Scientist: The binder covers a surface where an acidic patch meets hydrophobic side chains and a lysine, on a bacterial DUF5678 domain-containing protein.

The target is: MSDKLSMSQIEKNFHDEWVLIEDPETTDTLQIKSGKVLWHSKDEDEVLRKFGELSPKHSAIIYIGRIIDDKVIII

The starting antibody Fv is: VH: QVQLQESGPGLVKPSETLSLTCTVSGFLIRLSYWHWVRQAPGKGLEWLGVILNNGTTYYNTPFTSRLTISVDTSKNQFSLKLSSVTAADTAVYYCARESDFSFAHWGQGTLVTVSS VL: EIVLTQSPDFQSVTPKEKVTITCRASQSVYDFLHWYQQKPDQSPKLLIKHASTLESGIPSRFSGSGSGTDFTLTINSLEAEDAATYYCQQSYSYPYTFGQGTKLEIK

Co-folded model of the target and the binder:
């Protein structure tokens, strides 16, 4: 419970990084509201490797930063 | 290690459909974005389009009516179809994996010639 | 569409000299600008990502700088193996675009 972050907190803490989120809470349109941050890195492949190592049952990988089209992988 | 390999016919007749497949090994295709890039002989690199992991596609403007990019997750492959080809479509075709918004993994490229 | 314009189109250079190639974007791409090297009959090879981050395995004589619209690739102490065509590429927005390329030859 105490290790779950809101999307606003994730954006403040991990801008310009890829973030692996466990058990993401989503809106009706599958936008991420909150979740437990398992890993973060500027290197997408580092995050993907951690995804494989940790094997979370429900997760998302998202880039936090200024881009026109969001990059989100919900698993 | 991640490897990409293009395959398909090297010769296509004008007005027909160019069809290529990129076979991905060492990485699950559903975990990345996959691109096609081409290069006409003696010319620069031209981005063609991308397929996202959710099946959404974006195509470069000149190709929106002729280009289809698709994925076959069971074979870990993605493909390109370009209809109504002309000699201007003669090029080396590359597939590429996007990581960190850039292309660190490329296929070796395959030359496709459009000729009668 | 974001147009990337490289300068120069072609440069003949002496080994061990410093080489500078520029890329100008028609609008801001922030740091979503990447540099590739392509040798004859080979696939492009990523050198620099996000304007200034050197890709693993790339010699330290290569460096990148800039943000927004103006970017530079620098080769300190050029080596014969650096003869190639160099491309910048933006991934800020679709369609992704490449610069027209800069060909470097050795004198």
């Amino acid at each position: 419970m105490s290790d779950k972050l809101s999307m606003s907190q994730i954006e403040k803490n991990f801008h310009d990084e890829w973030v692996l989120i466990e058990d993401p809470e989503t809106t009706d349109t599958l936008q991420i509201k909150s979740g437990k941050v398992l890993w973060h890195s500027k290197d997408e492949d580092e995050v993907l490797r951690k995804f494989g190592e940790l094997s979370p049952k429900h997760s998302a990988i998202i880039y936090i930063g200024r881009i026109i089209d969001d990059k989100v992988i919900i698993i | 290690q991640v490897q990409l390999q293009e395959s398909g016919p090297g010769l296509v007749k004008p007005s027909e459909t160019l069809s290529l497949t990129c076979t991905v090994s060492g990485f699950l295709i559903r975990l990345s974005y996959w691109h096609w890039v081409r290069q006409a002989p003696g010319k620069g690199l031209e981005w063609l389009g991308v397929i996202l992991n959710n099946g959404t596609t974006y195509y470069n403007t000149p190709f929106t009516s002729r280009l289809t990019i698709s994925v076959d997750t069971s074979k870990n492959q993605f493909s390109l179809k370009l209809s109504s080809v002309t000699a201007a479509d003669t090029a080396v075709y590359y597939c590429a994996r996007e990581s960190d918004f850039s292309f660190a993994h490329w296929g070796q490229g395959t030359l496709v010639t459009v000729s009668s | 569409e974001i147009v990337l314009t490289q300068s120069p189109d072609f440069q003949s250079v002496t080994p061990k000299e410093k080489v500078t190639i520029t890329c100008r974007a028609s609008q801001s791409v922030y740091d979503f600008l990447h540099w590739y090297q392509q040798k004859p009959d080979q696939s492009p090879k990523l050198l620099i990502k996000h304007a200034s981050t050197l890709e693993s395995g790339i010699p330290s004589r290569f460096s990148g700088s800039g943000s927004g619209t103006d970017f530079t690739l620098t080769i300190n102490s050029l080596e014969a193996e650096d003869a190639a065509t160099y491309y910048c590429q933006q991934s800020y927005s679709y369609p992704y675009t490449f610069g027209q390329g800069t060909k470097l030859e050795i004198k």

Colleague: All structures and binding outcomes here are computed predictions, with no assay behind them. Numbering is sequential along each chain. Binder residues carry VH or VL; the rest are the target's. Each trial modifies the baseline, the best design so far.

Scientist: What do VH N53A and VH S99D do? The asparagine touches I73, and the serine hydrogen-bonds to D45.

Colleague: The design ranks far lower. No reliable pose emerges, but an aspartate facing D45 could be repelled.

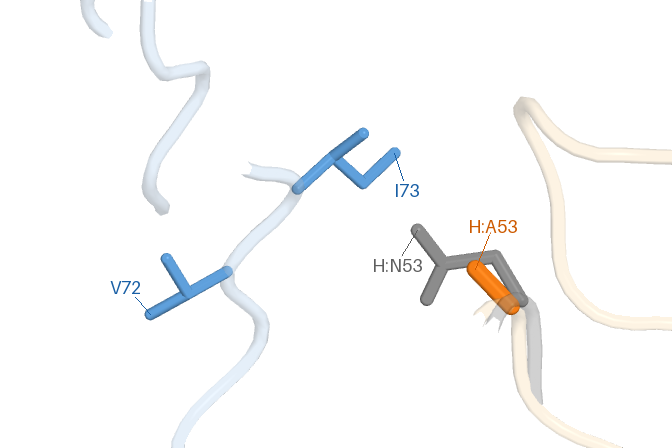
VH N53A near V72 and I73, overlaid on the earlier pose, with the old side chain gray, the new orange and target residues blue. Here and below, any dashes link polar atoms that lie close in one sampled model; the discussion ignores those that don't recur across predictions.

Scientist: And VH S99R with VH F101Y? That serine bonds to D45, while the CDR-H3 phenylalanine nestles among W18, Y63, I67 and K71.

Colleague: Predicted affinity decreases sharply. Arginine forms a salt bridge with D45, and tyrosine adds a hydrogen bond to K71's backbone, but VL Y96 loses its bond to K71. The extra bulk may disturb the fit.

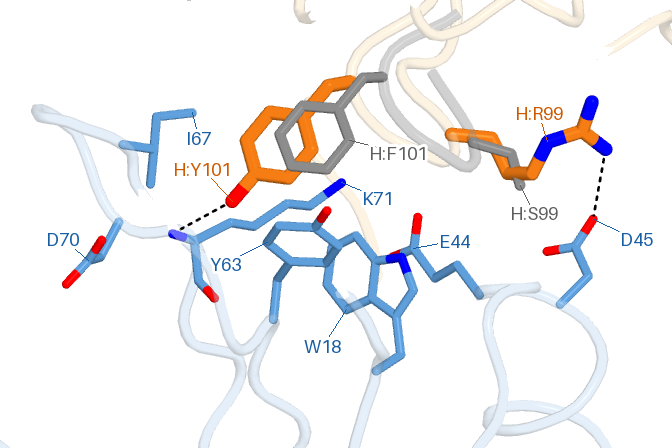
VH S99R and VH F101Y with W18, D45, Y63 and K71.

Scientist: Next are VH R30T and VH D100S. The arginine grazes I75. The aspartate hydrogen-bonds to W18 and E44, close to the negative charges of D43 and E44.

Colleague: This ranks higher and becomes the baseline. Threonine grazes I73; serine keeps the backbone-mediated bonds with E44 but loses W18. Less repulsion might help, though neither substitution is isolated.

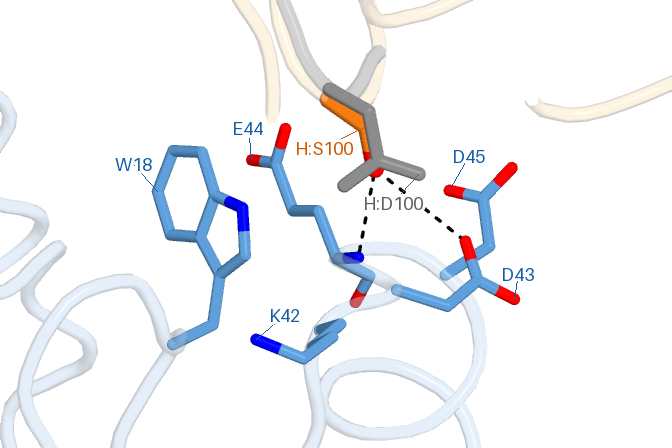
VH D100S beside W18, D43 and E44.

Scientist: What about VH Y58R, where tyrosine brushes D69, plus VH S99D, again replacing D45's partner?

Colleague: It ranks far lower, without a dependable pose. VH S99D is common to both such results, strengthening the suspicion of charge repulsion.

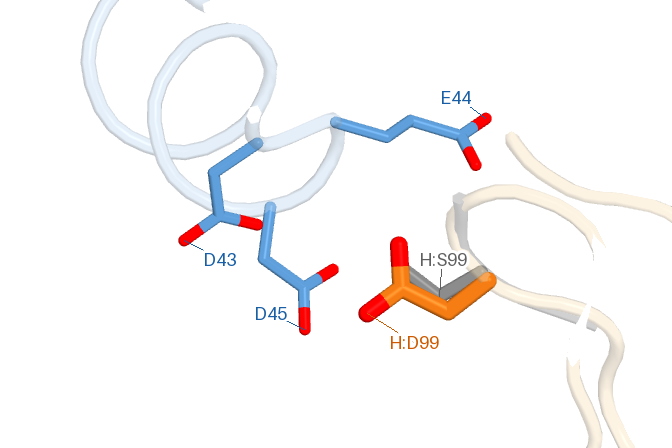
VH S99D near D43, E44 and D45.

Scientist: Suppose VH N53L replaces the asparagine against I73, and VH S100D the serine bonded to E44?

Colleague: There is a large decrease in predicted affinity. Leucine still meets I73, and aspartate regains W18 along with its acidic neighbours. Contacts shift elsewhere, with losses at I67, I68 and I75, so the binder may sit less snugly.

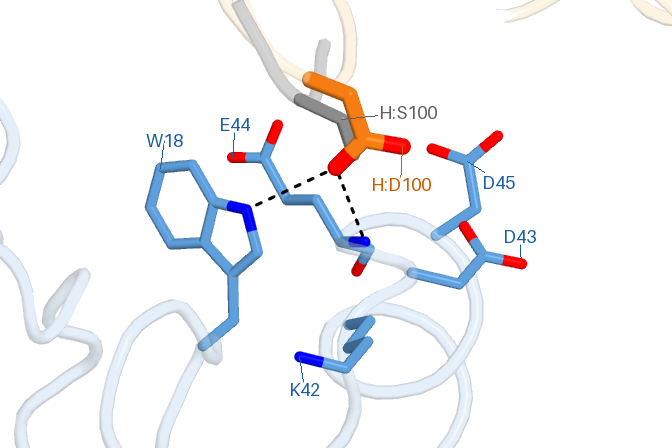
VH S100D among W18, D43 and E44.

Scientist: How do VH S100Y and VL S93V fare? The first serine bonds to E44; the second rests against I68.

Colleague: They rank far lower, and the binder's placement is uncertain. Tyrosine may be too large here, but the valine could also be responsible.

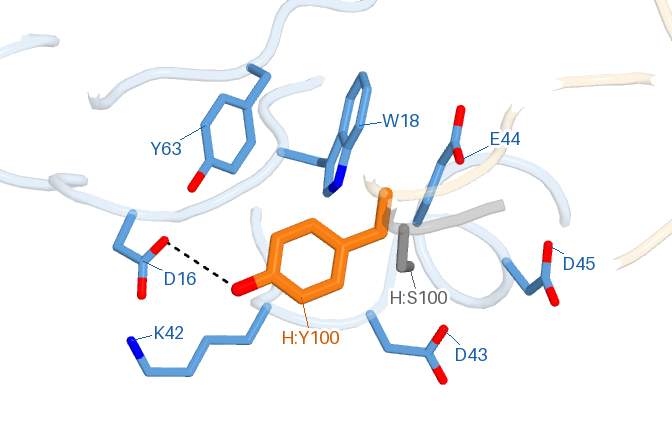
VH S100Y with W18, D43, E44 and Y63.

Scientist: Take VL F32E and VL Y92V. The phenylalanine lies against Y63 and I67, the tyrosine against I67 and I68.

Colleague: Predicted affinity decreases. Glutamate only skims Y63, valine hardly reaches I67, and VL Y94 loses D69. The rings probably cover this hydrophobic stretch better than a charged or short side chain.

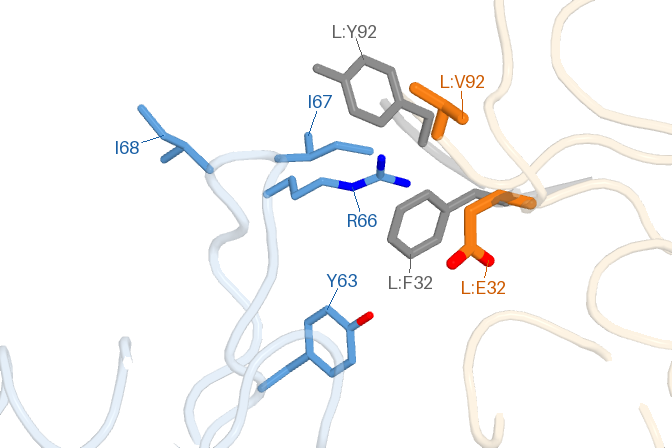
VL F32E and VL Y92V facing Y63, R66, I67 and I68.

Scientist: And VH T56S with VL Y30D? The threonine has no steady partner; the tyrosine hydrogen-bonds to R66.

Colleague: The ranking is about the same, so the baseline stays. Aspartate merely brushes R66, and VL Y92 loses I67. The bond to R66 seems dispensable.

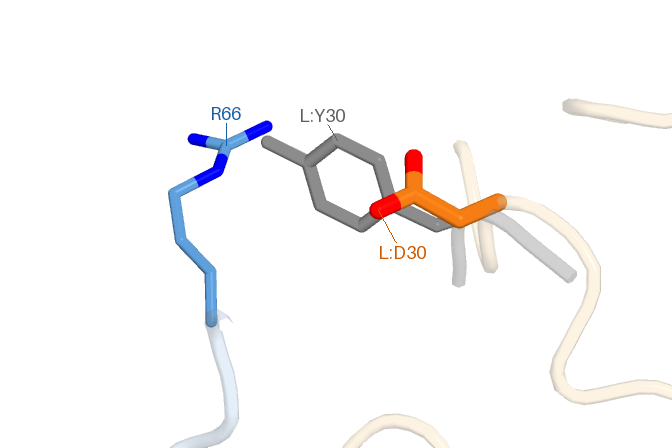
VL Y30D beside R66.

Scientist: What if VH S100D, at the E44 contact, accompanies VL F32Y, at the ring against Y63 and I67?

Colleague: Predicted affinity hardly moves, and neither is kept. Aspartate again bonds to W18 near the acids, while tyrosine hydrogen-bonds to Y63 and R66's backbone. Their effects could cancel, or both could be small.

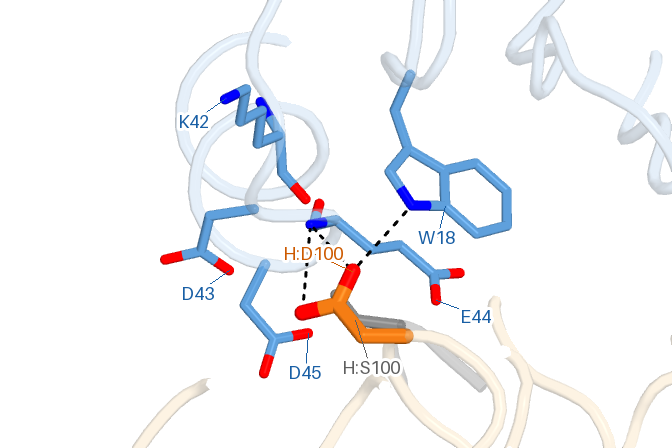
VH S100D near W18, D43 and E44.

Scientist: VH R97K and VH E98D alter the CDR-H3 residues salt-bridged to D45 and K71, respectively. What follows?

Colleague: The pair ranks far lower and yields no trustworthy pose. Both charges are preserved, so reach and geometry probably matter for at least one bridge.

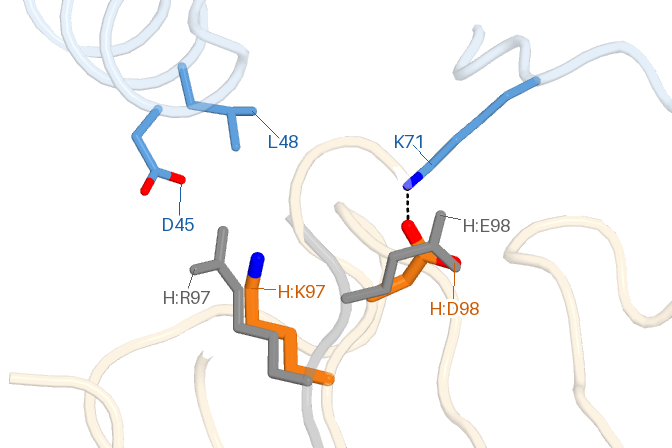
VH R97K and VH E98D with D45, L48 and K71.

Scientist: What does VL F32Y do alone, where phenylalanine touches Y63 and I67?

Colleague: It ranks about level and is not kept, despite hydrogen bonds to Y63 and R66's backbone. These may just replace bonds to water. By inference, VH S100D also matters little, pointing to VH R30T in the earlier gain and VH N53L in the earlier loss.

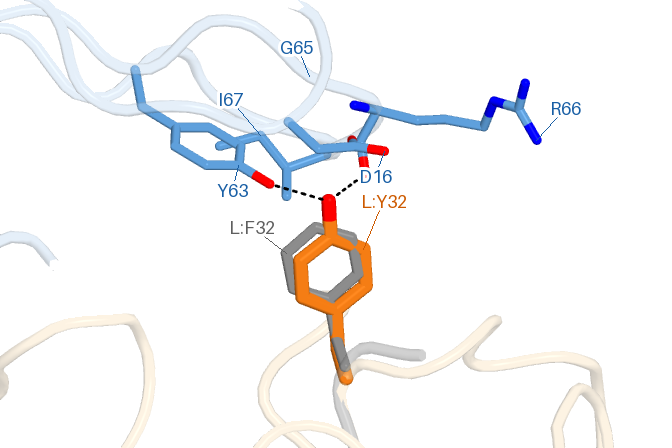
VL F32Y beside Y63, R66 and I67.

Scientist: Consider VH L31D and VH F101H. The leucine contacts I75; the phenylalanine occupies the pocket of W18, Y63, I67 and K71.

Colleague: Predicted affinity decreases greatly, with no clear pose to inspect. Both put polar groups against hydrophobic surfaces, where shedding water is probably costly.

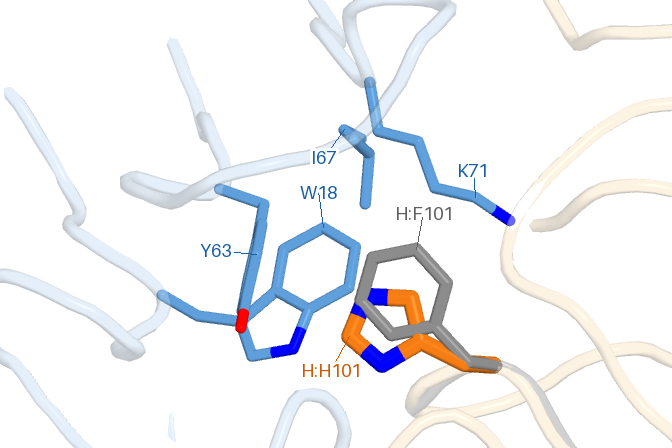
VH F101H overlaid on the earlier pose, among W18, Y63, I67 and K71.

Scientist: And VH N54R, at a CDR-H2 position with no consistent target contact?

Colleague: It ranks higher and joins the baseline. Arginine forms a salt bridge with D70, plausibly thanks to its length and charge. Elsewhere, VH Y33 gains W18 and E44, while some contacts with Y63, I68 and I75 disappear.

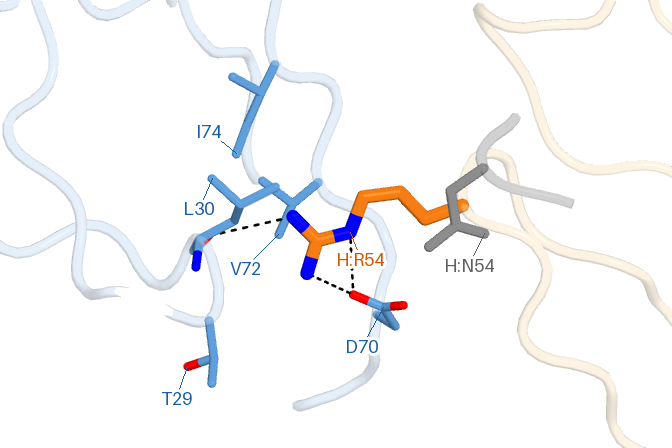
VH N54R near L30, D70 and I74.

Scientist: What about VH L52N with VH F101L? The leucine leans on D70 and K71, and the phenylalanine sits in the W18 pocket.

Colleague: Predicted affinity increases, and both carry forward. The asparagine has no steady contact, while the new leucine retains all the pocket partners. VH L31 gains F51 and I75, and VH Y33 trades W18 and E44 for a bond to V72's backbone. The loops may settle better against that strand.

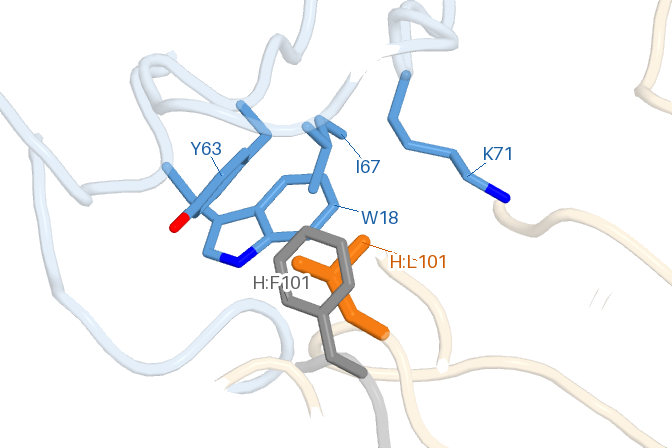
VH F101L among W18, Y63, I67 and K71.

Scientist: Then VL E55A, at a residue without steady contact, comes with VH L101F, replacing that pocket leucine. How does it compare?

Colleague: It ranks lower. Phenylalanine meets the same partners, alanine finds none, and VL F32 loses R66. This suggests leucine fits better, although an indirect effect of the alanine remains possible.

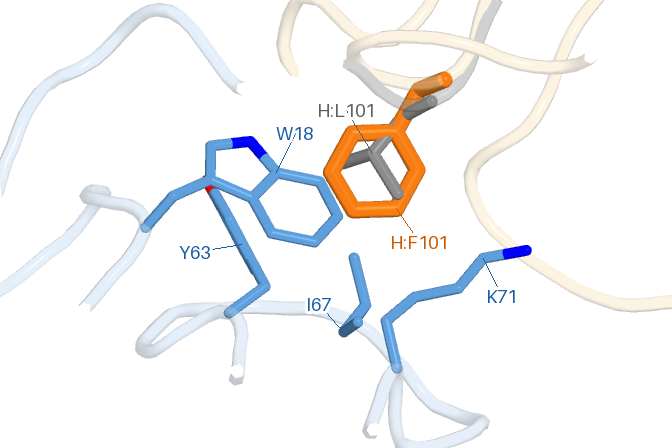
VH L101F with W18, Y63, I67 and K71.

Scientist: And VH S100W with VH L101M, replacing the serine bonded to E44 and the same pocket leucine?

Colleague: Predicted affinity decreases steeply. Tryptophan reaches K42 and D43 but loses the bond to E44's backbone. Methionine misses I67, and VH Y33 loses I73. Added bulk may displace the loop.

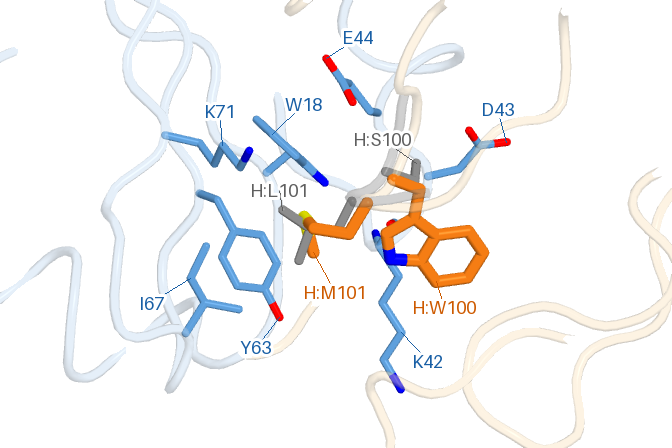
VH S100W and VH L101M near W18, K42, E44 and I67.

Scientist: Which design is best overall?

Colleague: The one carrying VH R30T, VH L52N, VH N54R, VH D100S and VH F101L. It ranks far higher than the start, with a confidently predicted interface.

Its sequence is: VH: QVQLQESGPGLVKPSETLSLTCTVSGFLITLSYWHWVRQAPGKGLEWLGVINNRGTTYYNTPFTSRLTISVDTSKNQFSLKLSSVTAADTAVYYCARESSLSFAHWGQGTLVTVSS VL: EIVLTQSPDFQSVTPKEKVTITCRASQSVYDFLHWYQQKPDQSPKLLIKHASTLESGIPSRFSGSGSGTDFTLTINSLEAEDAATYYCQQSYSYPYTFGQGTKLEIK

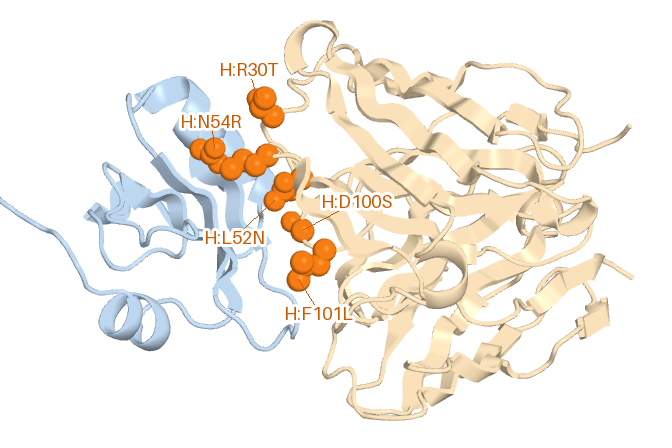
The final complex, with the target pale blue, the binder pale orange and substituted side chains as orange spheres.

Scientist: So what does this target want from a binder?

Colleague: The predictions favor a CDR-H3 that matches both charge and shape: VH R97 and VH S99 facing D45, VH E98 paired with K71, a small residue at VH 100, and leucine at VH 101 in the hydrophobic pocket.

Around it, they favor hydrophobic contact from VH F27 to L48 and from VH L31 to F51 and I75, with VH Y33 and VH N53 bonding to the backbone of V72 and I74. Arginine suits VH 54, although in the final model it rests on L30, so the D70 bridge may not explain its benefit. The rings of VL F32 and VL Y92 cover the I67 region, while VL Y94 and VL Y96 hydrogen-bond to K71.

They disfavor aspartate facing D45, large rings at VH 100, shortened salt-bridge partners and polar replacements at VH 31 or VH 101, though each warning rests on paired substitutions. Extra hydrogen bonds alone do not ensure higher predicted affinity.